# A two-helix minibinder against DNA polymerase III subunit epsilon

The target, from Bacillales, possibly a single domain of the subunit: MNTNKDNNDVIFLTNPTERIMHPFYNKQIVFTGALSTMTRAEAAKKARACGGLMQGAVTKDTAFVILGHNRRGKSTKHLKAEQLIQLGHDIQIIAEDDFIWLISMQKEYIPSSLQ

The starting binder, 94 residues long: MSKLSLESLKELVKSLKLFSKIFHEMQKKFEKALEKLEKKLKKEGDKEGAKEVEELLDFFYEFTDKFDDEFSNNIMEKYEKELEEKEKEEKEKQ

A model of the two together, with the target as the first chain:
């Protein structure tokens, strides 16, 4: 048996131009707190795979702040995000479960090519 | 751009990942121990002691958050990208 194929054997069956852009694409993303399902390094890789831009500080240009599992009180990043939202900036603070749902969308891409 | 060889860069990235694993395991156990102590002090009515432990917990939460930012987004990303680039260069020479 010939086993010289790439390990993943990833052959695109359809034209990728019909893909739907992920909500994270070209968006600045900040994590705060420990996640219960994966490491922060793993989470950053998954967000980057969706086109996300990882940032270490919350600014007016931050699109998503992702909260880890419940810690006591709000982190400095969480408080900064709330402050900026109150000032009118378009920042979404989301929980870990919402993050997990968002990164799972990329695996459900279905090509729209004809039968 | 690192001047490390491909093999040394692989070893460095492996070591960085190991350090991250150990750091998080240690931090999780430490935070749980402090949380348990805080709850015990509250049950005993030692409000000043509980507040002191709470302040330590807050410090370590912020410390760990900064470690993840600096390590995951800066150090790990830098060397993982450099490793990917050097692996591509070696593959193209073959």
């Amino acid at each position: 048996m010939n086993t010289n194929k790439d390990n993943n054997d990833v052959i695109f069956l359809t034209n990728p131009t019909e893909r739907i852009m992920h909500p994270f694409y070209n968006k600045q993303i900040v994590f705060t707190g420990a996640l219960s399902t994966m490491t922060r390094a793993e989470a950053a890789k998954k967000a980057r795979a969706c086109g996300g831009l990882m940032q270490g500080a919350v600014t007016k240009d931050t699109a998503f702040v992702i909260l880890g599992h419940n810690r006591r009180g709000k982190s400095t990043k969480h408080l900064k995000a709330e402050q900026l939202i109150q000032l009118g900036h378009d920042i979404q603070i989301i929980a870990e479960d919402d993050f997990i749902w968002l990164i799972s969308m990329q695996k459900e891409y279905i090509p729209s090519s004809l039968q | 751009m690192s001047k490390l060889s491909l093999e040394s860069l692989k070893e460095l990235v492996k070591s960085l990942k190991l350090f991250s694993k150990i750091f998080h395991e240690m931090q999780k156990k430490f935070e749980k121990a402090l949380e348990k102590l805080e709850k015990k002090l509250k049950k005993e009515g030692d409000k000043e002691g509980a507040k002191e432990v709470e302040e330590l917990l807050d410090f370590f939460y912020e410390f760990t958050d900064k470690f993840d930012d600096e390590f995951s987004n800066n150090i790990m990303e830098k060397y993982e990208k450099e490793l990917e680039e050097k692996e591509k260069e070696e593959k193209e020479k073959q």

The target site includes helical residues such as R40, A41, R48 and K77, strand residues F31 and T32, and loops bearing T39, M54, R71 and R72. All structures here are models, so every binding effect is a prediction, not a measurement. Each round makes replacements in the binder and is compared with the parent sequence, the best design so far.

## Around the target's R40 to R48

Does N73T strengthen, weaken or preserve binding? It preserves it, by this estimate, and the parent sequence stays. On the binder's helix 2, N73 only grazes the target's A44, and threonine grazes A44 and R48. Neither small polar side chain makes a substantial contact.

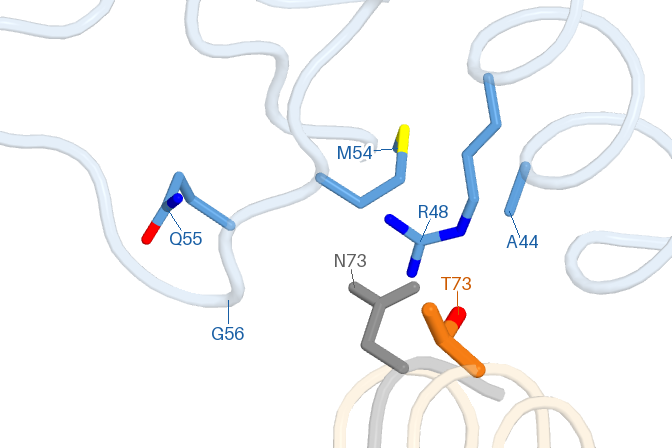
N73T near target A44, R48 and M54, with the old side chain gray, the new one orange and target residues blue. These views use one predicted model apiece and draw its polar contacts as dashes; a bond that most other predictions lack is treated as absent in the text.

What does D69H/E77K do to target engagement? It probably weakens it greatly, and both replacements are dropped. In helix 2, D69 forms salt bridges with the target's R40 and K77 and rests against G56, while E77 pairs with target R48. The variant cannot be placed reliably. Removing two acids and adding a lysine plausibly suits this positive surface poorly, but neither replacement can be blamed individually.

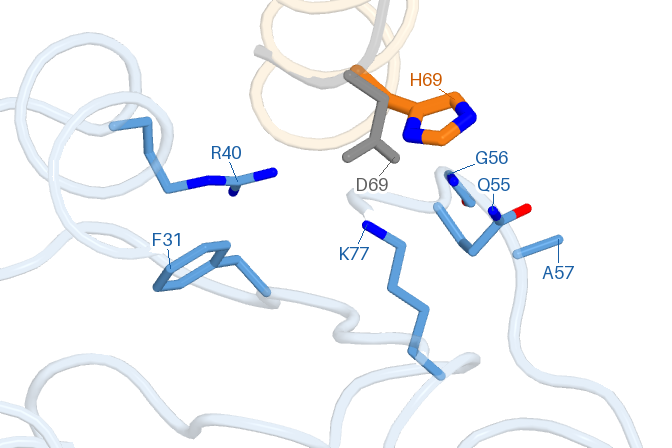
D69H near target R40, G56 and K77, with the variant laid onto the parent's pose.

With N73D, would the binder hold on more firmly? No, less firmly in the prediction, so it is set aside. The light touch of N73 on target A44 gives way to an uncertain binding position. The contacts offer no explanation, but extra negative charge evidently does not help everywhere on this site.

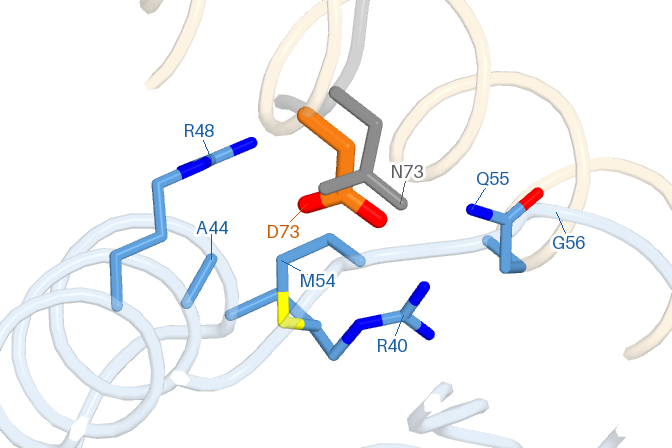
N73D near target R40, A44 and R48.

Keep or toss S72I? Toss; predicted binding worsens. S72 of helix 2 lies against the target's A41, and isoleucine touches both A41 and R40. Despite that added contact, its bulk may be awkward so close to the arginine that pairs with several binder acids.

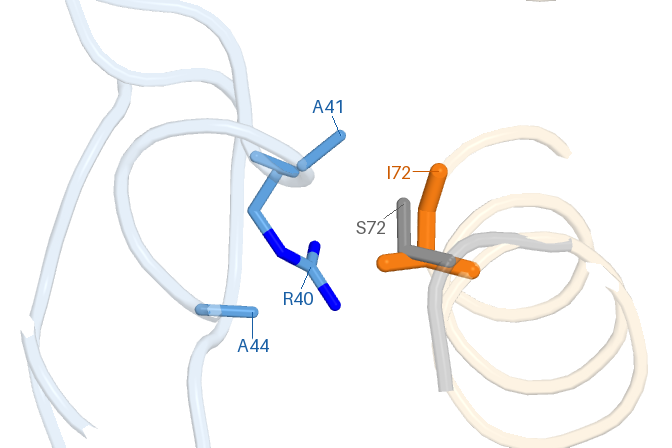
S72I beside target R40, A41 and A44.

## Facing the target's T32, R71 and K77

What is the best estimate for E54S/D65L? It weakens binding sharply, by this estimate, and is discarded. Both positions are in helix 2. E54 leans on the target's R72 and forms a salt bridge with it. D65 hydrogen bonds to target T32 and the G33 backbone, packs against T32 and K77, and pairs with R40 and K77. Neither new side chain can form salt bridges, and no dependable pose emerges, though the two effects cannot be separated here.

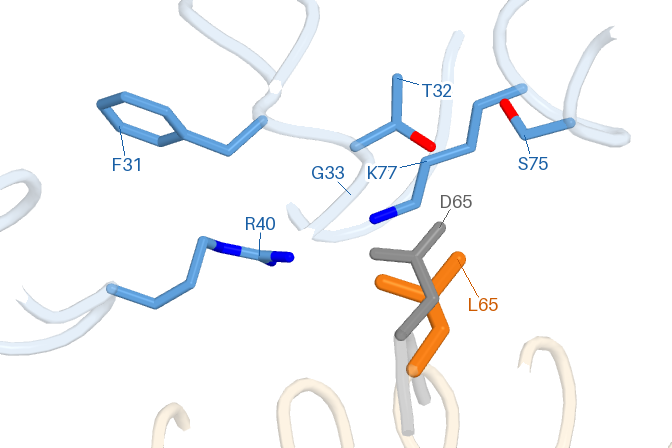
D65L near target T32, G33, R40 and K77, with the variant laid onto the parent's pose.

How does D65A affect engagement? It is probably far weaker, and the parent sequence stands. Alanine lacks the carboxylate that links the target's T32, G33, R40 and K77, and the model finds no convincing arrangement. Because alanine is small, lost polar bonds are a likelier cause than crowding.

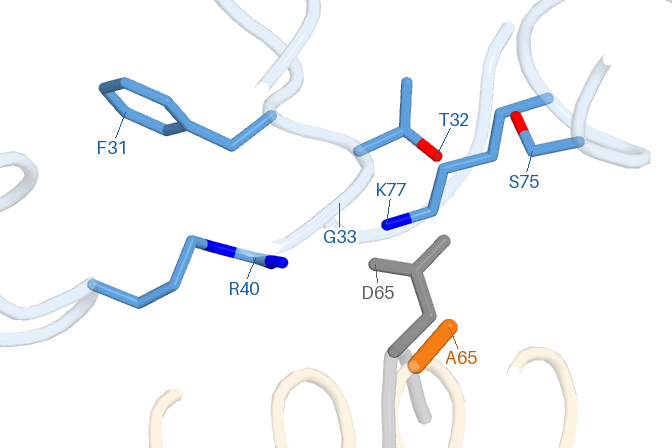
D65A near target T32, G33, R40 and K77, with the variant laid onto the parent's pose.

Would D65F give a firmer hold? No, a much looser one is predicted, so it too is dropped. An aromatic ring offers packing surface but cannot reproduce the aspartate's bonds, and the pose is again uncertain. Small and large nonpolar residues both fare badly, suggesting that this spot needs the acid's charge and hydrogen bonding.

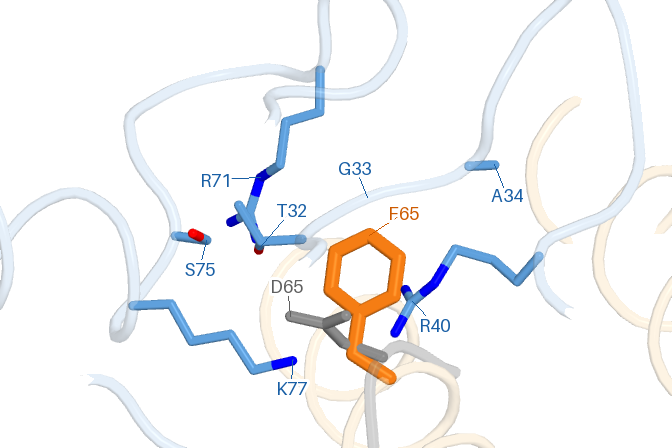
D65F near target T32, R40 and K77, with the variant laid onto the parent's pose.

Is E62R one to keep or toss? Toss; computed binding worsens greatly. E62, in helix 2, pairs with the target's R71 and hydrogen bonds to both the side chain and backbone of T76. The arginine variant has no trustworthy pose, presumably because it cannot accept those hydrogen bonds and brings positive charge toward R71.

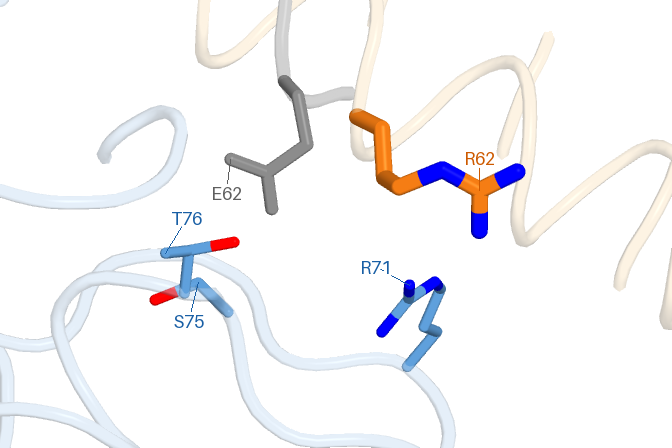
E62R near target R71, S75 and T76.

## Beside the target's A41 and A44

Is N73F likely to strengthen, weaken or preserve binding? It weakens it, by this estimate, and is not kept. Where asparagine skims the target's A44, phenylalanine packs against A44 and F31. Those contacts look favorable and do not explain the decline, although the rigid ring may fit poorly.

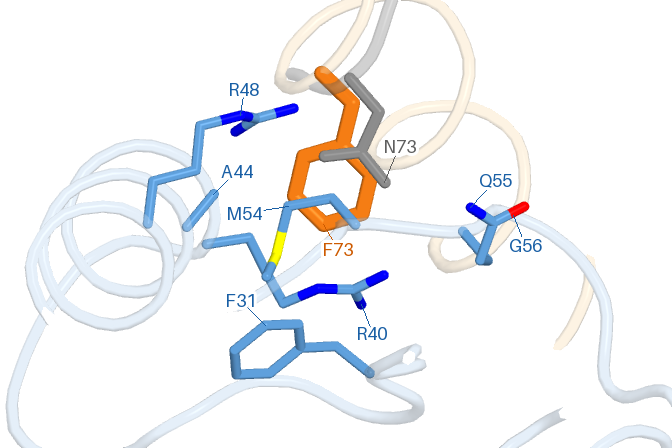
N73F near target F31, A44 and M54.

What follows for engagement from S72T/E77Q? It is probably stronger, and this variant becomes the parent sequence. T72 keeps the serine's contact with target A41 while adding only a methyl group. Q77 trades the salt bridge to target R48 for a hydrogen bond, bonds to the A41 backbone and lies against K45. Unlike glutamate, glutamine can donate as well as accept hydrogen bonds, which may help, but neither replacement is tested alone.

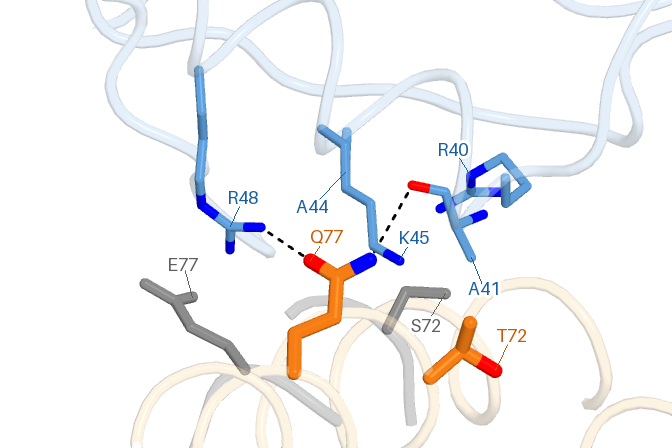
S72T/E77Q beside target A41, K45 and R48.

## The target loops at R71, T39 and M54

Would the binder grip more firmly with L57I? No, about as firmly as before in the model, so the parent sequence is unchanged. L57 of helix 2 has no consistent target contact, whereas isoleucine reaches the target's R71. That extra touch apparently adds little.

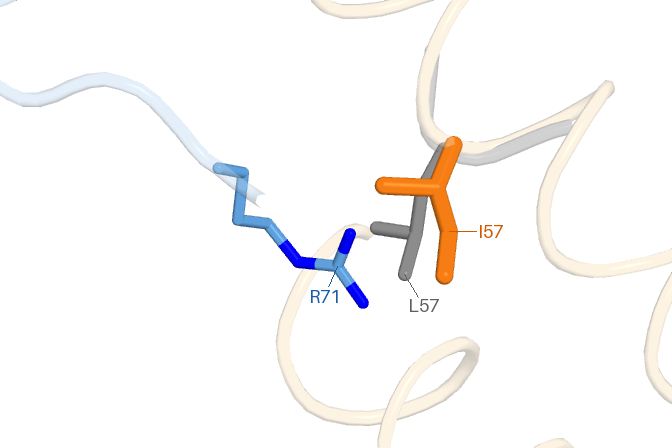
L57I near target R71.

Should H24Q be kept or tossed? Keep; predicted binding improves, and it joins the parent sequence. On helix 1, H24 makes no lasting contact. Glutamine hydrogen bonds to the backbone of the target's L35 and M38 and rests on T39, so its flexible amide seems well matched to this loop.

The pose also shifts. Binder S20 now meets target T39, M76 meets A41, and Q77 lies against R48. Meanwhile Q77 loses its contacts with target A41 and K45, and N73 leaves A44. The gain may reflect this whole rearrangement.

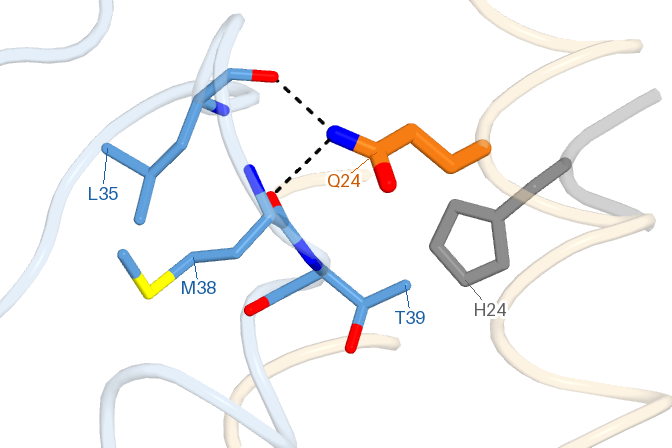
H24Q beside target L35, M38 and T39.

By the best estimate, what does N73L do to binding? It strengthens it, by this estimate, and is carried forward. In the shifted pose, N73 only brushes the target's M54, Q55 and G56. Leucine settles against M54, a natural hydrophobic partner. Binder D69 and T72 also gain contact with M54, and D65 adds a hydrogen bond to target R40 involving backbone. A medium nonpolar side chain seems to suit this spot, although threonine, aspartate and phenylalanine are tested only before the shift.

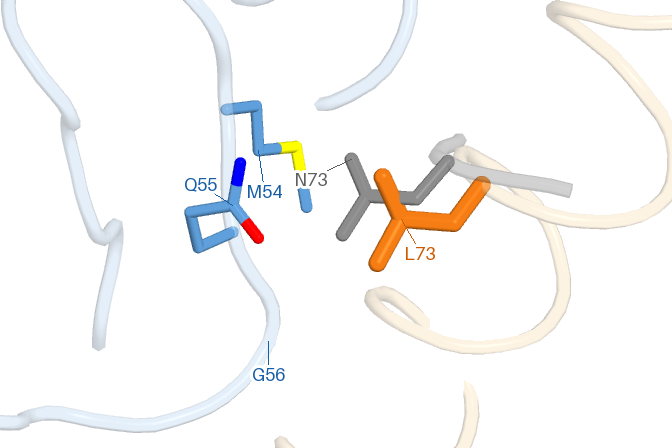
N73L beside target M54, Q55 and G56.

## The target's R72 and the interface margins

What is the consequence of E54K for engagement? It is probably weaker, so E54 stays. The glutamate's packing and salt bridge with target R72 give way to two positive charges close together, which likely repel. Farther along the helix, D69 and T72 lose contact with target M54, and T72 also leaves A41.

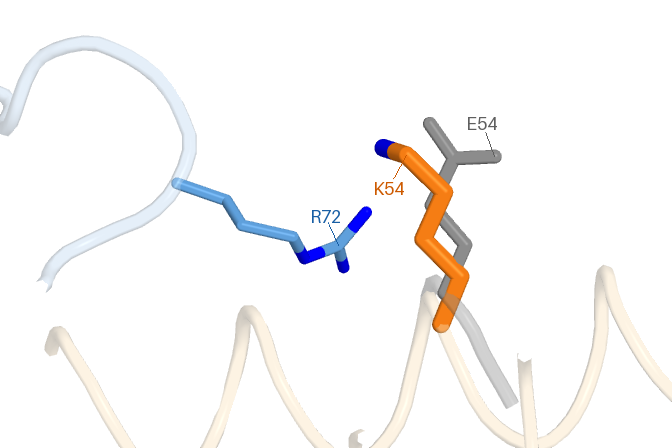
E54K near target R72.

Would S20A/K88A tighten the hold? No, the predicted hold is about the same, and neither is adopted. On helix 1, alanine rests against target T39 just as serine does, suggesting that the hydroxyl is dispensable. Position 88, in helix 2, has no regular target contact with either side chain.

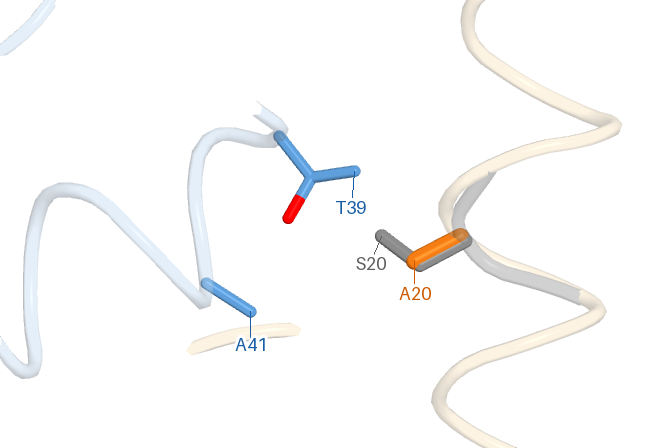
S20A near target T39 and A41.

For binding, is T64A a keep or a toss? Toss; modeled binding worsens. Neither residue at this helix 2 position consistently touches the target. Yet binder K21 loses its salt bridge to target E42, E54 stops packing against R72, and the backbone hydrogen bond between D65 and target R40 disappears. T64 may help position its neighbors, but local contacts do not reveal how.

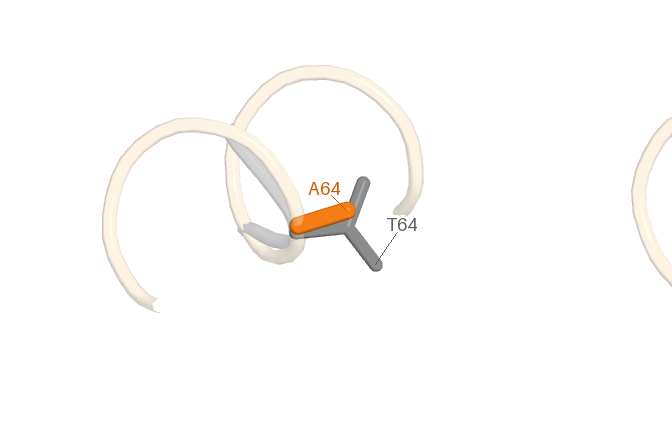
T64A, with no target residue close enough to be drawn.

On the present parent sequence, does L57I strengthen, weaken or preserve binding? It preserves it, by this estimate, and is left out. This time neither side chain maintains a target contact. Binder Y61 gains contacts with target G33 and S75, while E54 loses its hold on R72 and D65 stops packing against K77. These changes may offset each other. They also hint that the penalty for E54K comes more from repulsion than from the missing salt bridge.

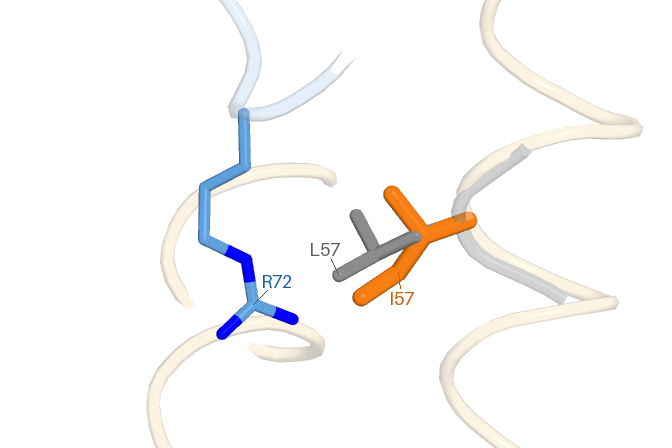
L57I near target R72.

## The whole interface

The best design carries H24Q/S72T/N73L/E77Q. It is predicted to bind far better than the starting binder, with a confidently modeled interface.

Its sequence is: MSKLSLESLKELVKSLKLFSKIFQEMQKKFEKALEKLEKKLKKEGDKEGAKEVEELLDFFYEFTDKFDDEFTLNIMQKYEKELEEKEKEEKEKQ

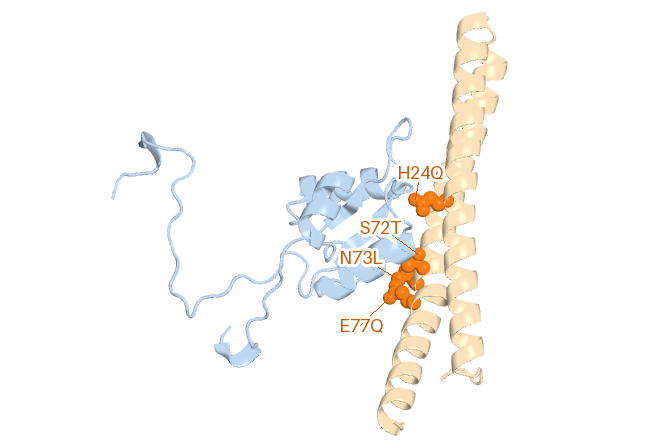
The final complex, with the target pale blue, the binder pale orange and side chains that differ from the start as orange spheres.

The predictions favor an acidic face on the binder's helix 2. D65, engaging the target's T32, G33, R40 and K77, and E62, engaging R71 and T76, have the clearest support. Binder D68 and D69 also pair with target R40, D58 with R71, E38 and E54 with R72, and E80 with R48, though most of these are not tested individually.

Around those acids, the models favor glutamine at binder position 24 to bond with the backbone of the target's L35 to T39 loop, and leucine at 73 to pack against M54. Threonine at 72, against target A41 and M54, and glutamine at 77, bonding to R48, are supported as a pair. T64 is worth retaining despite its lack of direct contact.

The predictions argue against nonpolar residues at 65, positive charge at 54 or 62, and the D69H/E77K combination. In the starting pose, they also disfavor isoleucine at 72 and aspartate or phenylalanine at 73. An added contact does not by itself improve predicted binding: the side chain's size and chemistry need to match the patch it faces.